# Designing a minibinder for archaeal ribosomal protein eL20

The target is the large ribosomal subunit protein eL20 from Archaea.

Target sequence: MKAFRAHGSYRAGKKDQPFSVDLVATDEEDAMERLLSTFGSRHRVTRRFILVDGIAEIEPGSSSAPAVQAHFGTSGAPSSALKAEEE

Starting binder sequence: HSFTEGNPGAERAFIAELRYIIRESESDEELLEVASMMRRRLQALSPEERRRNKEGLERMLRRFREEADLKKEEDRKIIRIIEYMIEGLN

The two are predicted to dock like this:
Amino acid sequence: MKAFRAHGSYRAGKKDQPFSVDLVATDEEDAMERLLSTFGSRHRVTRRFILVDGIAEIEPGSSSAPAVQAHFGTSGAPSSALKAEEE
Amino acid sequence: HSFTEGNPGAERAFIAELRYIIRESESDEELLEVASMMRRRLQALSPEERRRNKEGLERMLRRFREEADLKKEEDRKIIRIIEYMIEGLN
Repeated sequence: MKAFRAHGSYRAGKKDQPFSVDLVATDEEDAMERLLSTFGSRHRVTRRFILVDGIAEIEPGSSSAPAVQAHFGTSGAPSSALKAEEE
Repeated sequence: HSFTEGNPGAERAFIAELRYIIRESESDEELLEVASMMRRRLQALSPEERRRNKEGLERMLRRFREEADLKKEEDRKIIRIIEYMIEGLN
């Protein structure tokens, strides 16, 4: 499992709303499918589409997303800060 | 856009997004609306970025045609969407 950062926009009515999310996945295709599954379950009723501009692998330690931190153990304590005391 | 940089994983991710859009669209009109939104986002790029993205889409299309099942409507729609995007970048 690796960490990925996806960015793009989704249509909210007549306006595009930017997004950036961090994901745990095996590769870019898996990351896309996980992203779309989350969006689809939320937006099936509202008929919104997500437009992904890119997905890139990231270092897990560069992510503040709880799911990434939990999976890689990069910030299991409540005192995670911008300081570099993890090693 | 990372999808057009020749990374096979990123190309498969983009194809997965197209499959999702096709499956979620209720009509050809809705599908065309979403495809036109994707094309307009590329058209807003600098001339050099548009050129790079066009080349990446052309490469992706050649690879996809090698594996596509033209008896399947979904695969035909994927091809038409990519062609539509390329045509908007001429």

All structures and binding effects here are computed estimates that only experiments could confirm.

## 1. E30->A/M38->T

Once E30->A/M38->T is adopted, the binder is predicted to hold the target far more loosely than its parent, the starting design. In the parent's second helix, E30 forms a salt bridge with target R47 and rests against target F49, while M38 touches target L51. The shorter replacements offer no charge and less hydrophobic surface. The variant has no reliable placement on the target, and the two mutations' effects cannot be separated.

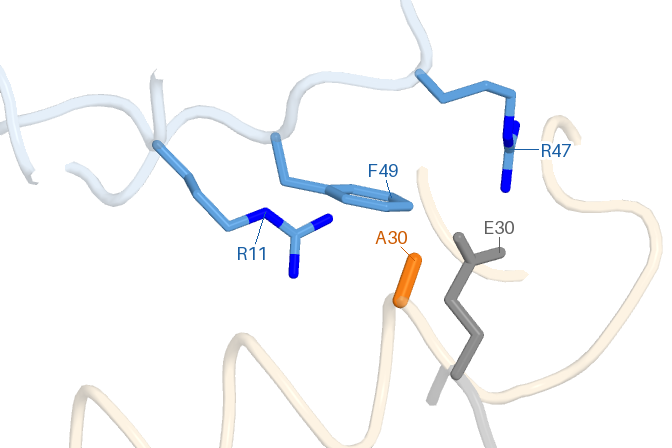
E30->A near target R11, R47 and F49, with the variant laid onto the parent's pose (old side chain gray, new one orange, target residues blue). Only one of the repeated predictions is pictured each time, with dashes for its possible hydrogen bonds; the text counts only contacts that most of the models share.

## 2. Y20->V/E24->Q

After Y20->V/E24->Q, predicted affinity is lower. In the binder's first helix, Y20 lies against L36 and G40 of a target helix, whereas valine reaches only L36. Binder E24 pairs with target R44 and touches F49, but neutral glutamine merely grazes target R47. Lost reach, lost charge or both could be responsible. The parent stays.

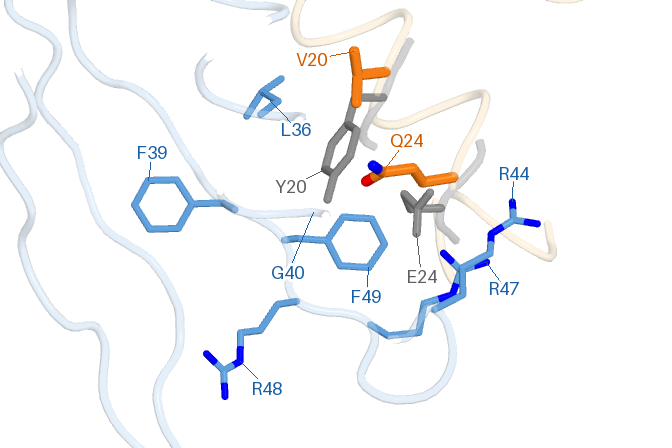
Y20->V/E24->Q with target L36, G40, R44, R47 and F49.

## 3. E33->W

Compared with the parent, E33->W ranks far lower for predicted binding, and no dependable complex emerges. Binder E33, in the second helix, has no persistent contact with the target at this stage, so lost contacts do not explain the result. Perhaps the bulky indole crowds the interface, or the negative charge helps near the target's arginines.

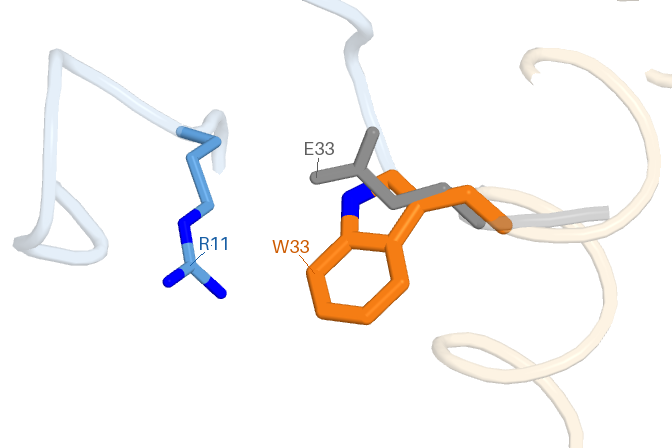
E33->W beside target R11.

## 4. I21->L

The bottom line on I21->L is that predicted binding is essentially unaffected. Both side chains extend from the binder's first helix to target F49. Leucine matches isoleucine in size and hydrophobicity, and the different branching seems to matter little. The parent keeps I21.

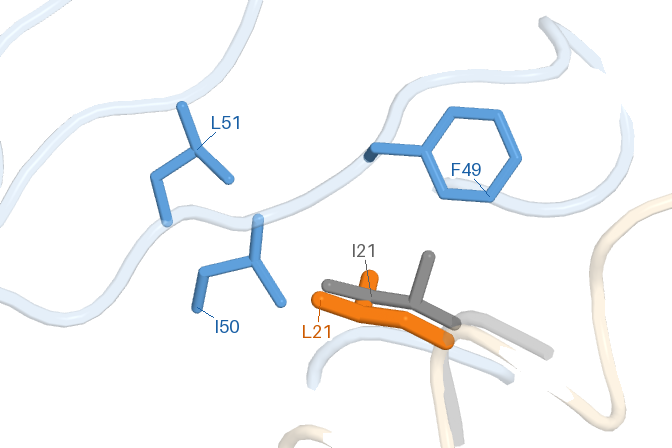
I21->L with target F49, I50 and L51.

## 5. A13->Y/M37->E

With A13->Y/M37->E applied, binding is expected to be greatly reduced. The parent's small A13 sits against target E28 and M32, where a tyrosine may not fit. Binder M37 covers target L51, a hydrophobic partner poorly suited to a carboxylate. The variant finds no convincing binding position, and either mutation could be the cause.

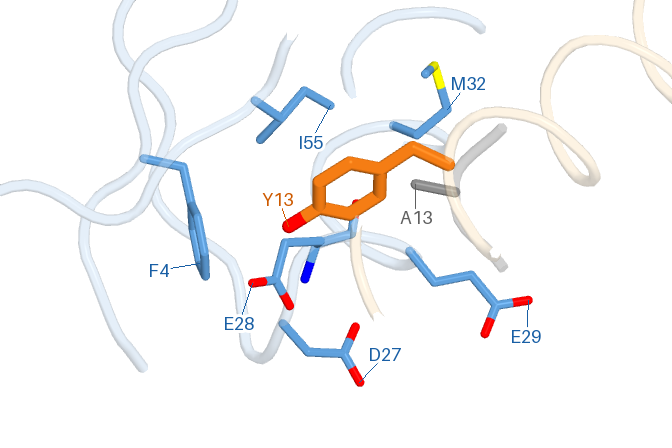
A13->Y near target E28, E29 and M32, with the variant laid onto the parent's pose.

## 6. E30->T

The computed outcome of E30->T is a strongly destabilized complex, with no well-defined arrangement of the two proteins. Threonine is too short and lacks the charge to replace the glutamate's bridge to target R47, and it may also miss target F49. Unlike design 1, this design isolates binder position 30 and shows that replacing E30 can be costly by itself.

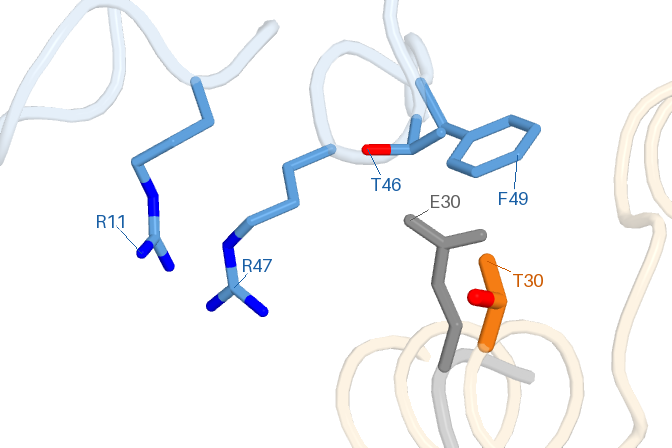
E30->T with target R11, T46, R47 and F49.

## 7. E17->Q

Once E17->Q is adopted, the modelled binder grips the target more tightly. Both residues, in the first helix, lie against target M32 and V52 and hydrogen-bond to the V52 backbone. A neutral amide probably costs less to bury in this hydrophobic spot than a carboxylate. The gain comes even though binder Y20 loses target G40 and binder E26 loses its salt bridge to target R47. This design becomes the parent.

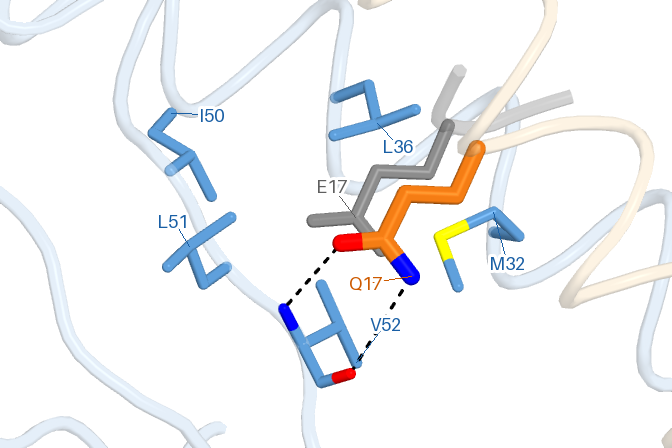
E17->Q with target M32, L36 and V52.

## 8. H1->S

After H1->S, the computed affinity is higher. At the binder's N-terminus, histidine only brushes target H7, D53 and G54, and serine only brushes D53. Elsewhere, binder E26 regains its salt bridge with target R47. The local contacts explain little, though a small polar residue may fit more easily beside the target strand. S1 joins Q17 in the new parent.

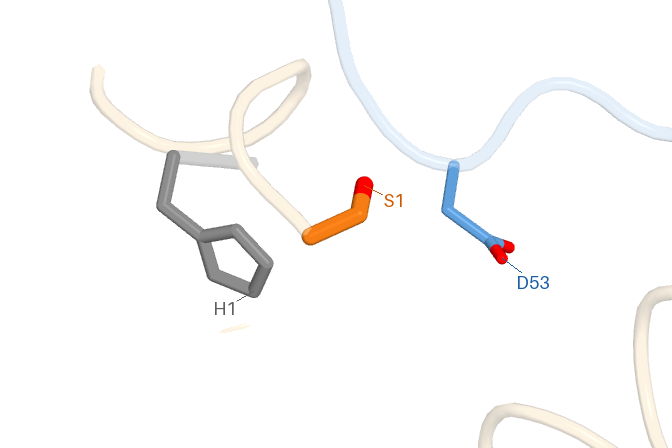
H1->S near target D53, with the old binder laid onto the new pose.

## 9. S2->N

Set against the parent, S2->N ranks lower for predicted binding. Asparagine keeps this binder loop's hydrogen bond to the backbone of target I55 and adds contact with target G54. However, binder I21 and E24 leave target F49, and binder E26 stops packing against target R47. The larger residue may shift the binder slightly, so S2 stays.

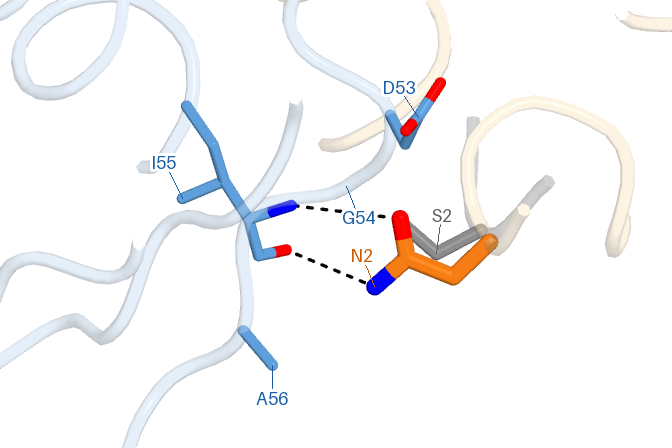
S2->N with target D53, G54, I55 and A56.

## 10. Q17->L/R41->Y

For Q17->L/R41->Y, the prediction is poorer binding. Binder L17 touches target L36 as well as M32 and V52, but loses the hydrogen bond to the V52 backbone. In the binder's second helix, R41 hydrogen-bonds to target S9 and forms a salt bridge with D53. Tyrosine keeps contact with target L51 and hydrogen-bonds to D53, but gives up S9 and the charge pairing.

Binder Y20 and E24 also shift toward target R47. The added packing apparently does not repay the polar losses, although neither mutation is tested alone.

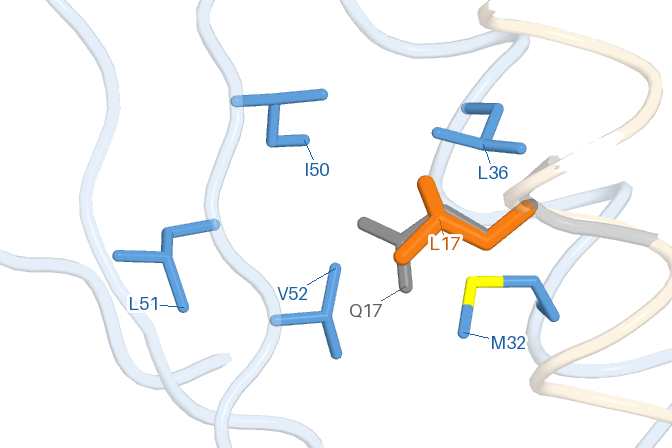
Q17->L with target M32, L36 and V52.

## 11. E26->L/R41->Y

With E26->L/R41->Y applied, predicted binding falls sharply and no trustworthy pose remains. E26, in the loop between the binder's first two helices, forms salt bridges with target R44 and R47, which leucine cannot do. R41->Y again removes the charge facing target D53. Design 10 still docks with Y41, which casts suspicion on L26 or the combination without settling the matter.

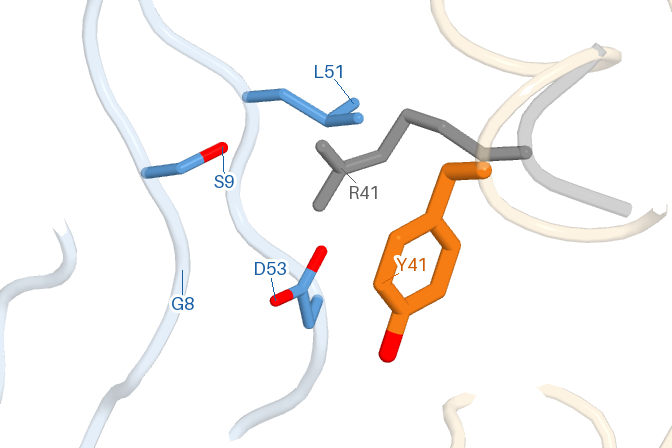
R41->Y with target G8, S9, L51 and D53.

## 12. M38->F

In the model, M38->F destabilizes the complex. Phenylalanine touches target L51 just as methionine does, but binder I21 and E24 lose target F49, and binder E26 no longer rests against target R47. A rigid ring may adapt less well than a flexible methionine and nudge the binder out of position. M38 is retained.

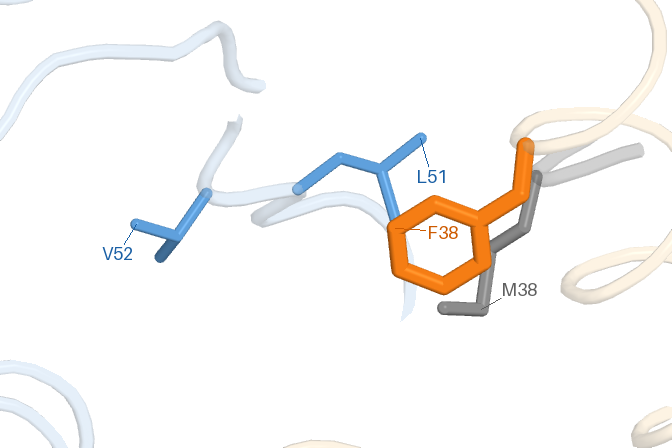
M38->F beside target L51 and V52.

## 13. S1->F

Once S1->F is introduced, the binder is expected to bind more loosely. Phenylalanine presses against target D53, which serine only grazes, but a charged aspartate is a poor partner for a hydrophobic ring. Binder I21 and E26 also lose their packing against target F49 and R47, respectively. Together with design 8, this suggests that position 1 prefers a small side chain.

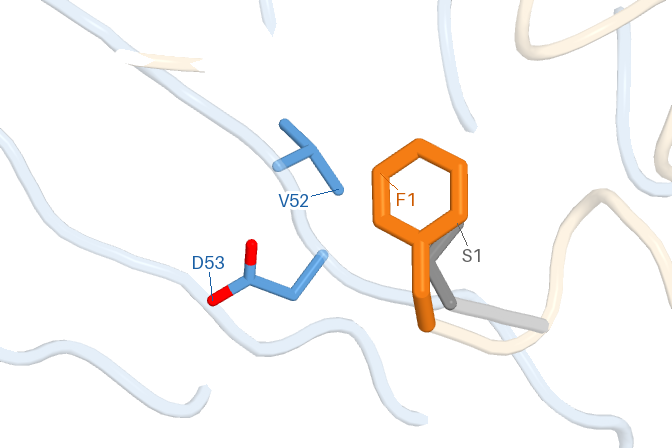
S1->F near target V52 and D53.

## 14. Y20->M

After Y20->M, predicted affinity is much lower. The parent's tyrosine lies against target L36 and F49, while methionine touches L36, R47 and R48. The neighborhood rearranges: binder I21 and E24 leave target F49, and binder E24 and E30 form salt bridges with target R47 and R48, respectively. These new pairs do not rescue the design, which suggests that a broad ring at position 20 matters more.

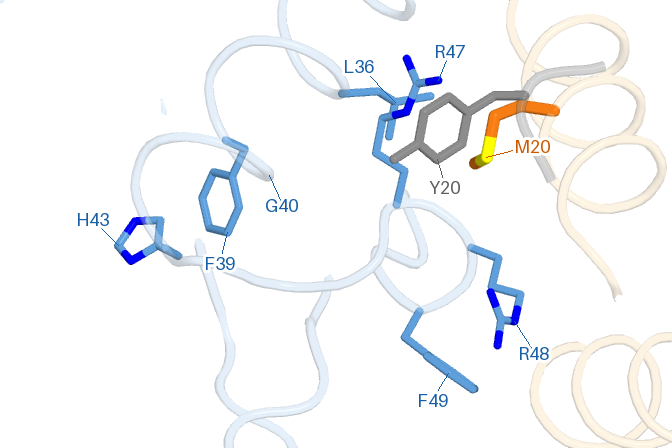
Y20->M with target L36, R47, R48 and F49.

## 15. Y20->W/M85->L

Benchmarked against the parent, Y20->W/M85->L ranks higher for predicted binding. Binder W20 spans target L36, S37, G40, R47 and I50 and hydrogen-bonds to the R47 backbone. This suits an indole, which combines a wide hydrophobic face with an NH donor. Binder E24 leaves target F49 for R47 and R48, forming a salt bridge with R47, while binder I21 and E26 lose their packing against the target.

Position 85, in the binder's fourth helix, has no lasting target contact before or after. W20 is therefore the likelier contributor, but the mutations are not separated. Both enter the new parent.

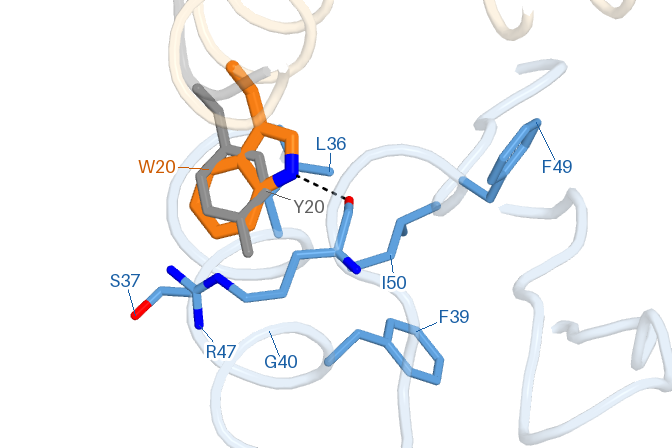
Y20->W with target L36, S37, G40, R47, F49 and I50.

## 16. M37->R

The bottom line on M37->R is far poorer predicted binding. Binder M37 covers target F49 and L51. Arginine keeps L51 and hydrogen-bonds to the F49 backbone, but brings its positive charge against target R11. Binder S1 and W20 also lose their hydrogen bonds to the target backbone. Charge repulsion and poorer hydrophobic cover are plausible causes, and M37 stays.

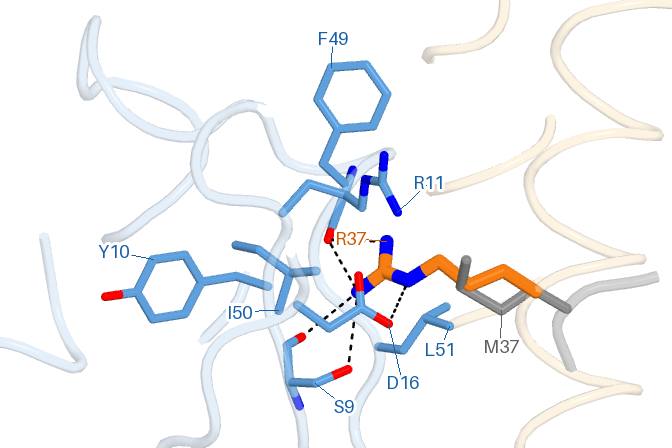
M37->R with target R11, F49 and L51.

## 17. I21->V

With I21->V applied, binding is presumably maintained. In this parent, I21 only skims target R48 and L51, and valine skims R48 alone. Binder W20 loses contact with target S37 at no evident cost. As in design 4, position 21 tolerates a conservative aliphatic swap, and the parent is unchanged.

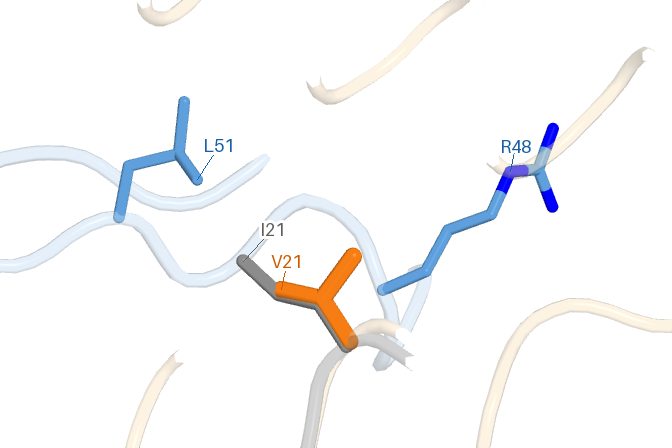
I21->V near target R48 and L51.

## 18. W20->Y/E24->D

The predicted outcome of W20->Y/E24->D is a much less stable complex. Binder Y20 keeps target L36 and R47 and touches target E33, but loses S37, G40, I50 and the hydrogen bond to the R47 backbone. The shorter binder D24 pairs with target R48 instead of R47, while binder E33 loses its own bridge to R48. The smaller ring and the rearranged charges may both contribute, and neither mutation is kept.

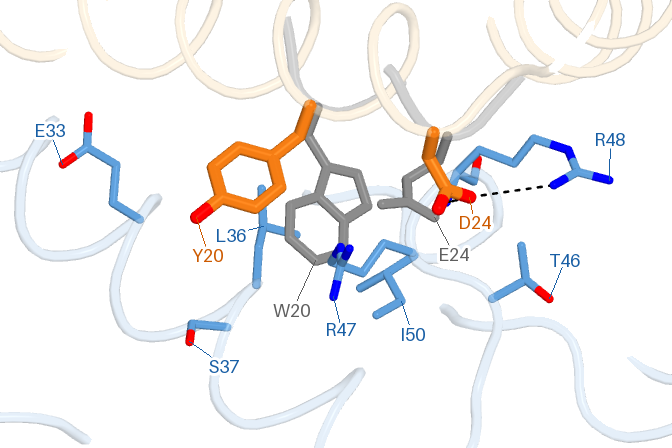
W20->Y/E24->D with target E33, L36, S37, R47, R48 and I50.

## 19. W20->I

Once W20->I is made, the binder is predicted to bind far more loosely. Isoleucine reaches only target L36 and R47, and its side chain cannot donate a hydrogen bond. Binder E24 picks up hydrogen bonds to the backbone of target R47 and R48, but binder E33 loses its salt bridge with R48. This single mutation suggests that hydrophobicity alone cannot replace tryptophan's breadth and polar NH.

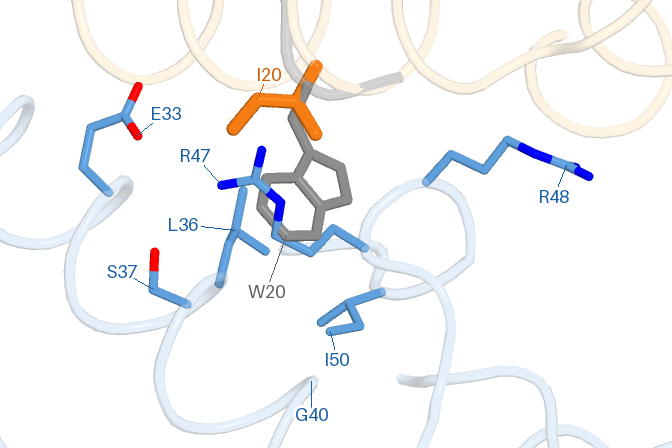
W20->I with target L36, S37, G40, R47, R48 and I50.

## What the target wants from a binder

The best design overall is design 15, which carries H1->S/E17->Q/Y20->W/M85->L and is predicted to bind far better than the starting design.

Final binder sequence: SSFTEGNPGAERAFIAQLRWIIRESESDEELLEVASMMRRRLQALSPEERRRNKEGLERMLRRFREEADLKKEEDRKIIRIIEYLIEGLN

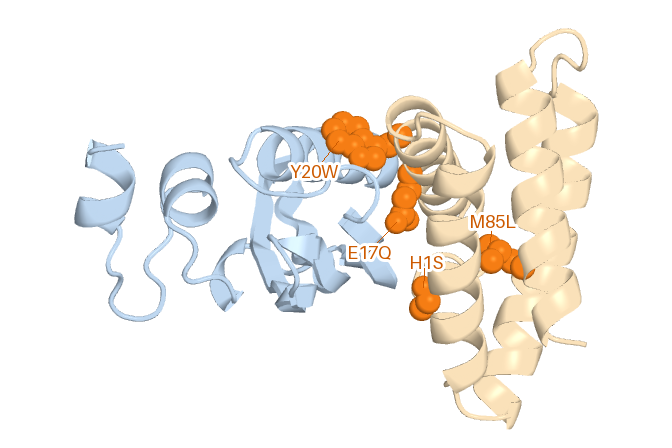
The whole final complex, with the target in pale blue, the binder in pale orange and the side chains that differ from the start as orange spheres.

The predictions favor a hydrophobic center secured by hydrogen bonds to the target backbone. Binder position 20 does best with tryptophan, reaching from the target's L36 helix to its R47 loop. Position 17 favors glutamine, which is neutral and bonds to target V52. Binder F3 and A13 also meet target M32, while binder V34 and M37 cover target F49, with M37 extending to L51.

Around this center, the models favor complementary charges. Binder E24, E30 and E33 pair with target R47 and R48, and binder R12 and R41 pair with target E29 and D53, respectively. At the binder's N-terminus, small serines at positions 1 and 2 bond to the backbone of target D53 and I55. Position 21 accepts similar aliphatic residues.

The predictions argue against aliphatic replacements at binder position 20, loss of the glutamate at 30, a positive charge at 37, and bulkier residues at 1, 2, 33 or 38. On this target, an added local contact often fails to help when the rest of the modelled interface shifts along with it.